Side-chain replacements in an antibody against an X8 domain-containing protein

The target is an X8 domain-containing protein from Magnoliopsida: MANKAALALPLWLLLLSFTSETLLMVHGQEQKTWCVAKPSTEAAALQGILDYACSQVDCSIMEKGCPCSLPDNLINRASIAMNLYYQANGRNRWNCIFRNSALVVVTDPSYGKCIYA

The starting antibody Fv, numbered sequentially along each of VH and VL, is: VH: QVQLVESGGGVVRPGRSLRLSCAASGFTFSDYDMNWVRQAPGKGLEWVAYIDSLTNSKYYRDSVKGRFTISRDDSKNTLYLQMNSLRTEDTAVYYCARTPTTPWGPSPNRLAMDVWGLGTTVTVSS VL: DIVMTQSPLSLSVTPGEPASISCRSSQSPDPYVLNFFVDWYLQKPGHSPQLLIYLDDFRASGVPDRFSGSGSGTEYTLKISRVEAEDVGVYYCMQNSDYPYTFGQGTKLEIK

Backbone model:
């Protein structure tokens, strides 16, 4: 133990051990997530969620001529709105529970010039 | 005080029907989704059906789908379970339970059954 | 259907000692979807079930702080830091993330 030449682990082996943990910590301590509508969500739910979220956060990115105004369908608009709400409230797991109509996803759902918050 | 009271249980033969009722009081019934949960004698809990307060969407466990119908009448503060083509394995105490909602906002207590009724017993035997 | 498996199924505890109940789901959460939640219920002898813990780790109103929940992925745990005589009953975990909602088979807690 004490008398053996210290196993001087190569710095690169120590870096491999720490890079996984360090990479996770460097990326903001947790994986970024988004909140999007479930594909099966009924129109009444999508409309209710859209109205609620946009009453709580700024939904101007969906106004005519803005990057997220298209496609102009209810599921797209509700997804953008619920994500705006989710991000504004710190991405807590309960901030994406919209009557079981939403998914917390790990893949960036942005499209075209519409960049999800 | 918040209260849920089930009724309509009884003893019936296989193939017959029963209608359960759950009377709600002490809260705004239309603000809550509703569940039926059953418990066979000496067994664990088994979720049966769910009805959404805003969309009227209905969900069932597979073993009752097509035989049972959940419904609600918000003007009477009453939840119903119509049970057709009853089988011996439907023998259980049936509970109604509410799940808090807000209109469309998130809530930490969503999807949890925070208040349960007293239960009504259904016995299906020959 | 997601099967929730509780362990142990029966537990005998000396008053004042801790207790721990685990609940494991039959499916891993979808790796791109992270909304899997577990609630915990207690059914005292002769009574209707009552909510203890929701969304994995929030205590319901009126539940003592000796009850705590934890977990992620497929493994969830209910802990009682100091068991009291009033804690006797059957404990159920339940997932409410995917239809049909499913309970574990229950864990009976008794006092030694």
């Amino acid at each position: 133990m004490a008398n053996k030449a210290a196993l001087a682990l190569p710095l690169w082996l120590l870096l491999l051990s720490f890079t996984s943990e360090t990479l996770l910590m460097v990326h903001g301590q947790e994986q970024k997530t988004w909140c999007v509508a479930k594909p099966s969500t009924e129109a009444a739910a999508l409309q209710g969620i859209l109205d609620y979220a946009c009453s709580q956060v700024d939904c101007s990115i969906m106004e005519k001529g803005c990057p997220c105004s298209l496609p102009d369908n209810l599921i797209n608009r509700a997804s953008i709105a619920m994500n705006l709400y989710y991000q504004a409230n710190g991405r807590n797991r309960w901030n994406c529970i919209f009557r079981n109509s939403a998914l917390v996803v790990v893949t960036d759902p942005s499209y075209g010039k519409c960049i999800y918050a | 005080q918040v209260q849920l009271v089930e009724s309509g249980g009884g003893v019936v033969r296989p193939g017959r029907s029963l209608r359960l009722s759950c009377a709600a009081s002490g809260f705004t019934f239309s603000d809550y989704d509703m569940n039926w949960v059953r418990q066979a004698p000496g067994k664990g809990l088994e979720w049966v059906a769910y009805i959404d307060s805003l969309t009227n969407s209905k969900y069932y466990r597979d073993s009752v789908k097509g035989r049972f119908t959940i419904s609600r009448d918000d003007s009477k503060n009453t939840l119903y379970l119509q049970m057709n083509s009853l089988r011996t394995e439907d023998t259980a105490v049936y509970y109604c339970a509410r799940t808090p909602t807000t209109p469309w906002g998130p809530s930490p207590n969503r999807l949890a059954m925070d208040v349960w009724g007293l239960g009504t017993t259904v016995t299906v035997s020959s | 259907d997601i099967v929730m498996t509780q362990s142990p199924l029966s537990l005998s505890v000396t008053p004042g000692e801790p207790a721990s109940i685990s609940c494991r789901s039959s499916q891993s959460p979808d790796p791109y979807v992270l909304n899997f939640f577990v609630d915990w219920y207690l059914q005292k002898p002769g009574h209707s079930p009552q909510l203890l813990i929701y969304l994995d780790d929030f205590r319901a109103s009126g539940v003592p702080d000796r009850f705590s929940g934890s977990g992620s992925g497929t493994e969830y745990t209910l802990k009682i830091s100091r068991v009291e005589a009033e804690d006797v009953g059957v404990y159920y975990c339940m997932q409410n993330s995917d239809y049909p909602y499913t309970f574990g088979q229950g864990t009976k807690l008794e006092i030694k």

All structures and binding effects here are computed, not measured.

Is VL N35D likely to hurt the interaction with the target?

Result: Yes, predicted binding weakens, and the starting design remains the incumbent. VL Asn35, in CDR-L1, hydrogen-bonds to the backbone of target Ala102 and Val104 and rests against Leu103 and Val104. The variant has no reliable pose, but aspartate lacks the amide's hydrogen-bond donor, which may explain the loss.

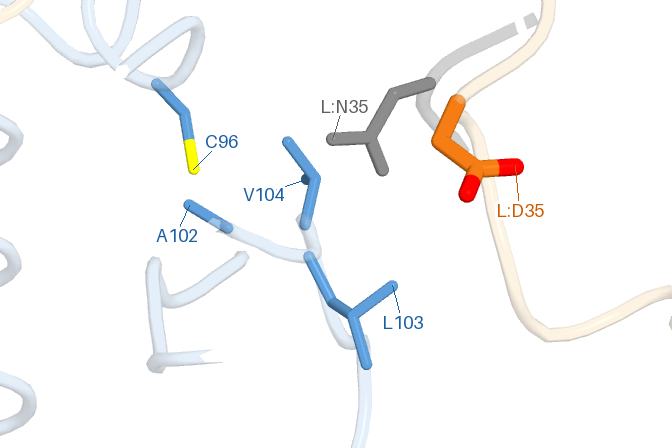
VL N35D is overlaid on the earlier pose near target Ala102, Leu103 and Val104, with the old side chain gray, the new orange and the target blue. The close-ups each come from a single predicted structure, whose polar contacts are dashed; some don't hold up in repeat predictions, and the text doesn't count them.

Is it true that a variant with VH T101Q and R110W binds more poorly than the incumbent?

Result: No, predicted binding is comparable, and neither replacement is kept. In CDR-H3, Gln101 touches target Arg99 but loses threonine's hydrogen bond to it. VH Trp110 lies against target Ile97, Phe98 and Arg99, where arginine only grazes Ile97. Gain and loss may cancel.

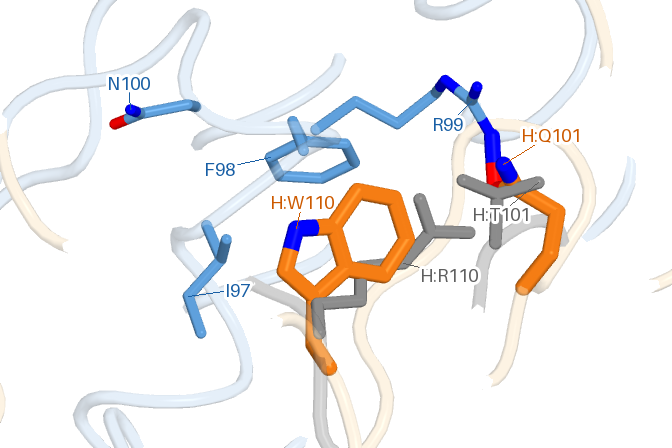
VH R110W and T101Q appear with target Ile97, Phe98 and Arg99.

Do VH P106A and L111R, with VL Y32R, strengthen the binder's hold?

Result: No, modelled binding stays roughly level, and the incumbent stands. VH Ala106 trades proline's packing against target Tyr52 for several glancing contacts, while VH Arg111 still meets target Ile97. VL Arg32 retains the packing and main-chain hydrogen bond with target Val106, a bond that needs no particular side chain.

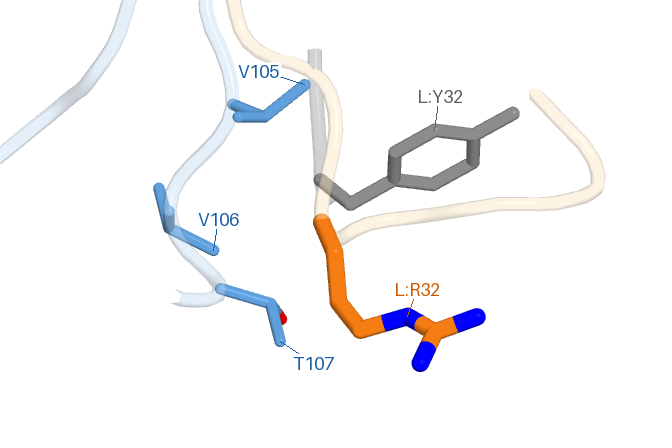
VL Y32R appears with target Val105, Val106 and Thr107.

Would you expect VL Y32D and L34V to hurt the interaction?

Result: No, they are predicted to help, and both enter the incumbent. These CDR-L1 positions keep their backbone pairing with target Val106 and Val104. VL Asp32 gives up tyrosine's packing against Val106 but hydrogen-bonds to target Thr107, while VL Val34 has the same partners as leucine. The new bond is a plausible cause, though this round isolates neither replacement.

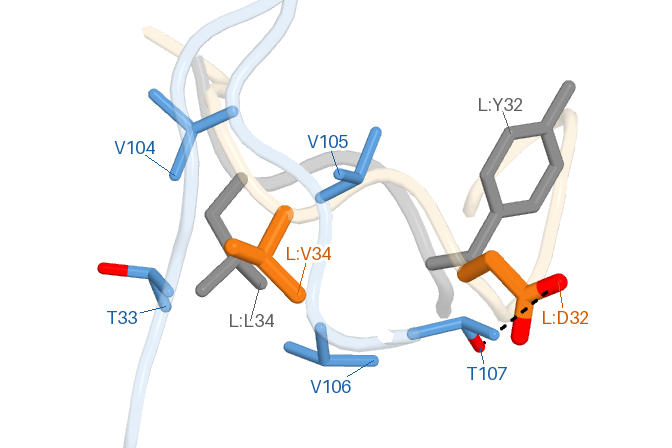
VL Y32D and L34V appear with target Val104, Val106 and Thr107.

Does a variant with VH T55I, VH R110D and VL F37Y bind more poorly than the incumbent?

Result: No, it is predicted to bind far more strongly, and all three carry forward. In CDR-H2, Thr55 only brushes target Glu42, whereas isoleucine settles against the target's helical Ala44 and Ala45, a good nonpolar match. VH Asp110 and VL Tyr37 both keep contact with target Ile97, though the tyrosine loses phenylalanine's contact with Arg93. Elsewhere, VH Trp104, VH Pro106 and VL Leu55 gain packing against target Tyr52, Ile97 and Trp94, respectively. No single replacement can take the credit.

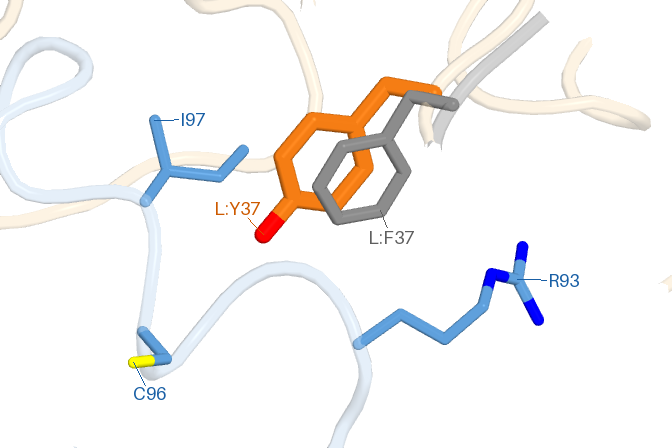
VL F37Y appears with target Arg93, Cys96 and Ile97.

Does VL V33F tighten the hold on the target?

Result: No, computed binding gets far weaker, so valine stays. VL Val33 sits against target Leu103, and phenylalanine reaches Val105 as well. The contacts do not explain the drop; perhaps a bulky ring fits poorly between two residues paired with the target's backbone.

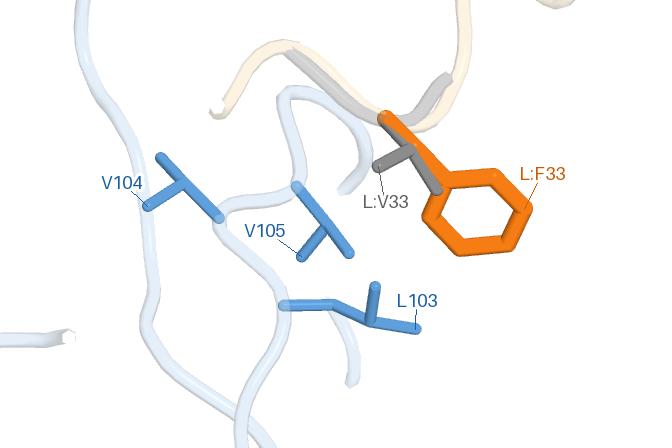
VL V33F appears with target Leu103, Val104 and Val105.

Is VL Y37M likely to harm the interaction?

Result: Yes, predicted binding falls, and tyrosine is retained. Both side chains lean on target Ile97, so no lost partner accounts for it. A rigid ring may simply offer a better surface than flexible methionine.

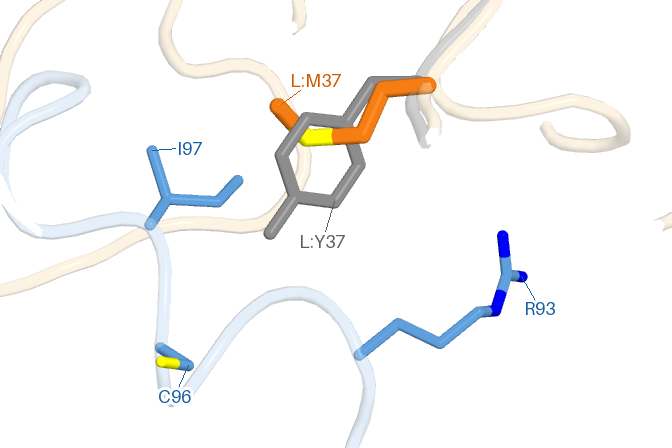
VL Y37M appears with target Arg93, Cys96 and Ile97.

Suppose a colleague thinks VL D32Y with N35D binds more poorly than the incumbent. Would you agree?

Result: Yes, modelled binding is far weaker, and the pair is dropped. VL Tyr32 keeps the backbone bond to target Val106 but loses aspartate's hydrogen bonds to Thr107. VL Asp35 makes no lasting contact, giving up target Leu103 and Val104. Both losses may contribute.

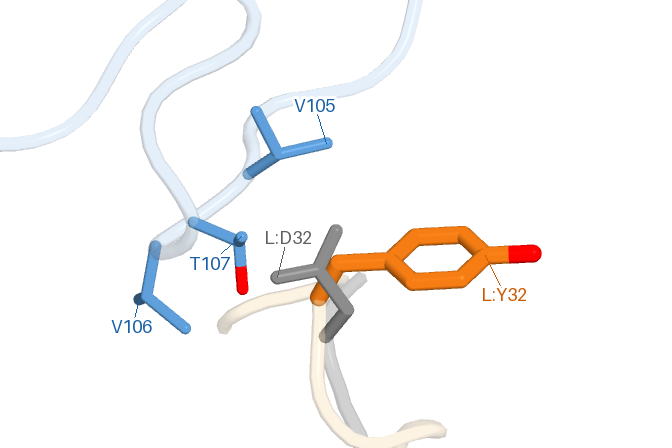
VL D32Y appears with target Val105, Val106 and Thr107.

Does VL N35G strengthen the binder's grip?

Result: No, predicted binding is much weaker, and the incumbent holds. With no side chain, glycine loses asparagine's packing and its bond to the backbone of target Val104. VL Val34 also lets go of target Val106, and VH Ile55 of target Ala45, although VL Leu55 gains target Ile97. The asparagine seems to steady more than its own contacts.

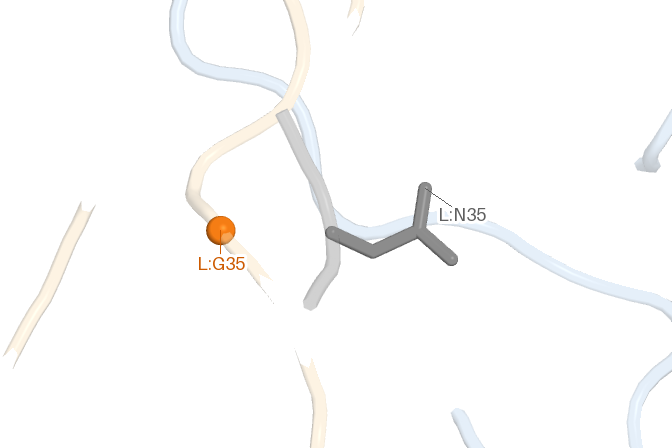
VL N35G is shown with the old binder overlaid on the new pose and no target residue near enough to draw.

Are VL N35M and L55R likely to hurt the interaction?

Result: Yes, the predicted loss is large, and neither is kept. In the incumbent, VL Asn35 holds the target strand, while Leu55 of CDR-L2 touches target Trp94 and bonds through its backbone to Arg93. The variant cannot be placed with confidence, so its contacts offer no explanation.

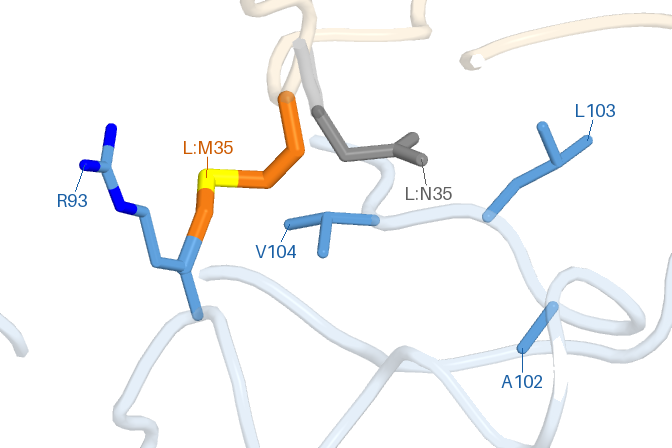
VL N35M appears with target Arg93, Leu103 and Val104.

Is it true that VL N35M alone binds more poorly than the incumbent?

Result: Yes, computed binding is weaker, so asparagine stays. Methionine reaches target Arg93 and Val104 but cannot supply the amide's hydrogen bond. The drop is smaller than in the previous round, suggesting that VL L55R adds a cost there, perhaps by putting positive charge near target Arg93.

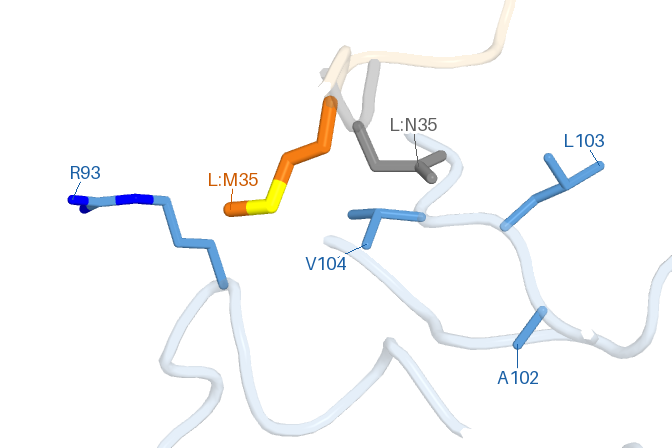
VL N35M appears with target Arg93, Ala102, Leu103 and Val104.

Does VH W104F, together with VL D32Y and N35D, strengthen binding?

Result: No, binding is expected to be far weaker, and all three are discarded. Trp104 of CDR-H3 spans target Ala45, Gly48, Ile49, Tyr52 and Arg99, while the smaller phenylalanine covers only Gly48 and Ile49. The VL replacements again forfeit hydrogen bonds to target Thr107 and Val104. That pair is already very costly, so the share due to phenylalanine is unclear.

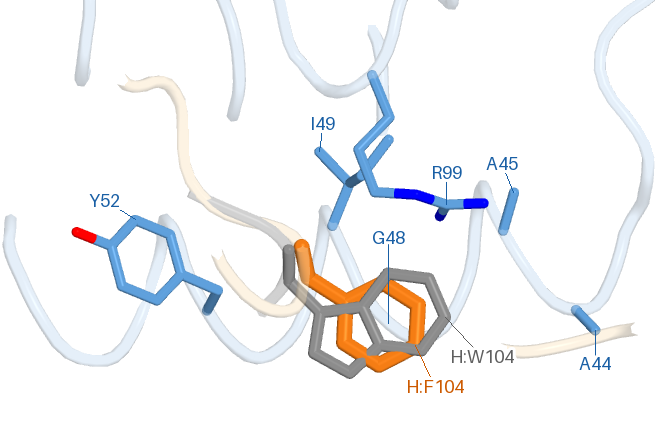
VH W104F appears with target Ala45, Gly48, Ile49, Tyr52 and Arg99.

Would VH W104F with VL D32G hurt the interaction?

Result: Yes, predicted binding drops sharply, and the incumbent is unchanged. Phenylalanine again reaches only target Gly48 and Ile49. VL Gly32 keeps its backbone bond to target Val106 but loses Val105 and Thr107, and VL Asn35 loses its bond to target Val104. Glycine may loosen CDR-L1, though the two replacements cannot be separated.

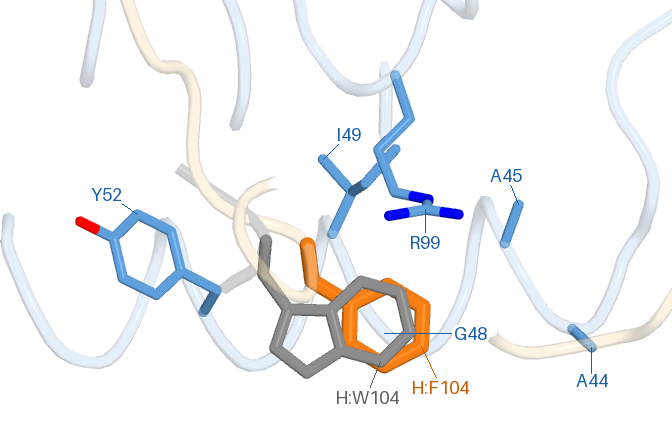
VH W104F appears with target Gly48, Ile49 and Tyr52.

Suppose a colleague expects VH P103G to bind more poorly than the incumbent. Would you agree?

Result: No, it is predicted to bind more strongly and becomes the incumbent. Proline in this CDR-H3 position only skims target Tyr52 and Arg99, whereas glycine makes a backbone hydrogen bond to Arg99. Freed from the proline ring, the main chain can probably turn to meet it. VH Ile55 also gains contact with target Glu42, while VH Pro106 leaves target Ile97.

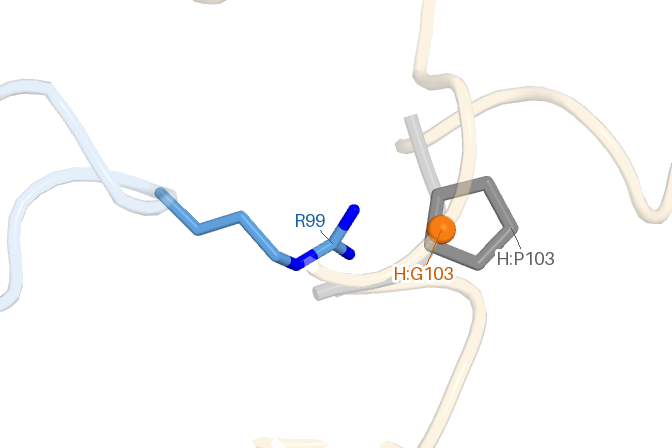
VH P103G appears with target Arg99.

Do VH D52T and W104F strengthen the hold on the target?

Result: No, modelled binding is far weaker, and neither is adopted. VH residue 52, in CDR-H2, hardly meets target Arg99 in either form, though threonine removes a nearby negative charge. VH Phe104 again covers less of the target helix, and VH Leu54 slips off Arg99. Every variant containing W104F fares badly, which implicates it without isolating it.

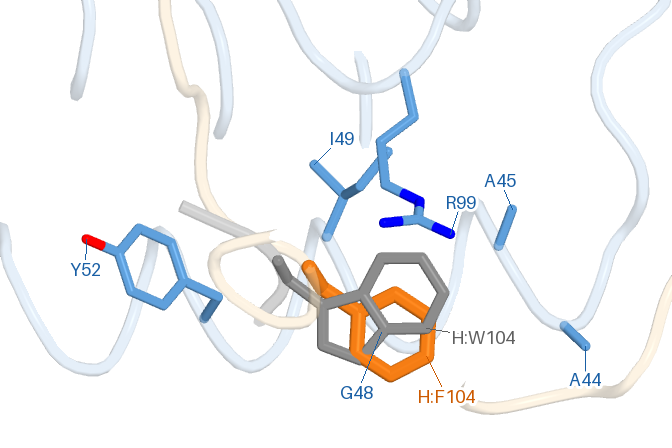
VH W104F appears with target Ala45, Tyr52 and Arg99.

Are VH L54N and I55T, with VL L55Y, likely to harm the interaction?

Result: Yes, predicted binding falls steeply, and the incumbent stays. The two polar CDR-H2 residues keep only faint contact, Asn54 with target Arg99 and Thr55 with target Glu42, Ala44 and Ala45. VL Tyr55 adds packing against target Arg93 and Ile97, but VH Asp110 loses Ile97 and VH Trp104 loses target Tyr52. The added contacts apparently fail to compensate.

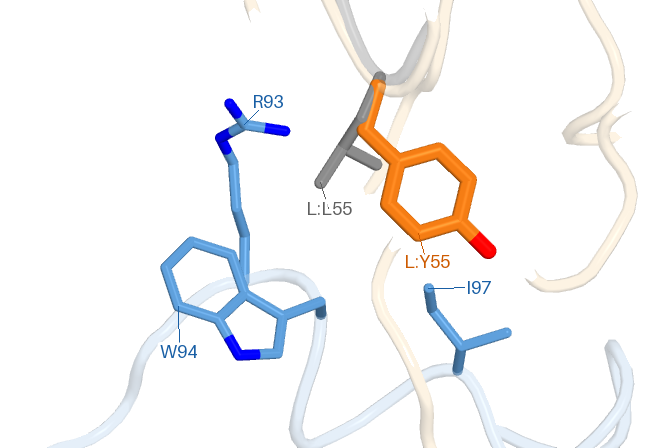
VL L55Y appears with target Arg93, Trp94 and Ile97.

Is it true that VH D110S binds more poorly than the incumbent?

Result: Yes, computed binding weakens, and aspartate is kept. VH Asp110 rests against target Ile97, which the shorter serine scarcely reaches. That lost contact may matter, but size alone seems an insufficient guide, since tryptophan here brings no net gain when paired with VH T101Q.

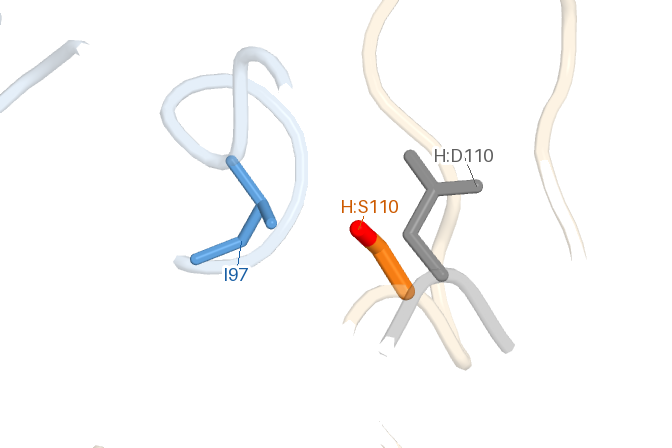
VH D110S appears with target Ile97.

The best design overall carries VH T55I, P103G and R110D with VL Y32D, L34V and F37Y. It has a confidently modelled interface and is predicted to bind far better than the start.

Its sequence is: VH: QVQLVESGGGVVRPGRSLRLSCAASGFTFSDYDMNWVRQAPGKGLEWVAYIDSLINSKYYRDSVKGRFTISRDDSKNTLYLQMNSLRTEDTAVYYCARTPTTGWGPSPNDLAMDVWGLGTTVTVSS VL: DIVMTQSPLSLSVTPGEPASISCRSSQSPDPDVVNFYVDWYLQKPGHSPQLLIYLDDFRASGVPDRFSGSGSGTEYTLKISRVEAEDVGVYYCMQNSDYPYTFGQGTKLEIK

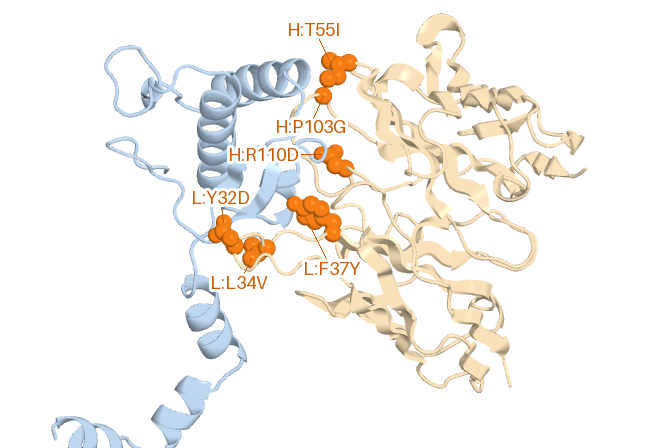
The whole final complex shows the target in pale blue, the binder in pale orange and the changed side chains as orange spheres.

What, then, does this target want from a binder? Along target Leu103 to Thr107, the predictions favor a CDR-L1 that pairs backbone to backbone, with aspartate at VL 32 to bond with Thr107, compact valines at VL 33 and 34, and asparagine at VL 35. Around target Arg93, Trp94 and Ile97, they favor an aromatic ring at VL 37, leucine at VL 55 and aspartate over serine at VH 110, alongside an untested salt bridge from VL Asp57.

Target Arg99 is held by the backbone of a glycine at VH 103, together with VH Asp33, Leu54 and Thr101. The target helix from Ala44 to Tyr52 appears to suit isoleucine at VH 55 and tryptophan at VH 104, though that evidence comes from combined replacements, as it does for VL 32, 34 and 55. The predictions argue against replacing VL Asn35 or putting a large ring at VL 33 and, less directly, against shrinking VH Trp104 or making VH 54 and 55 polar.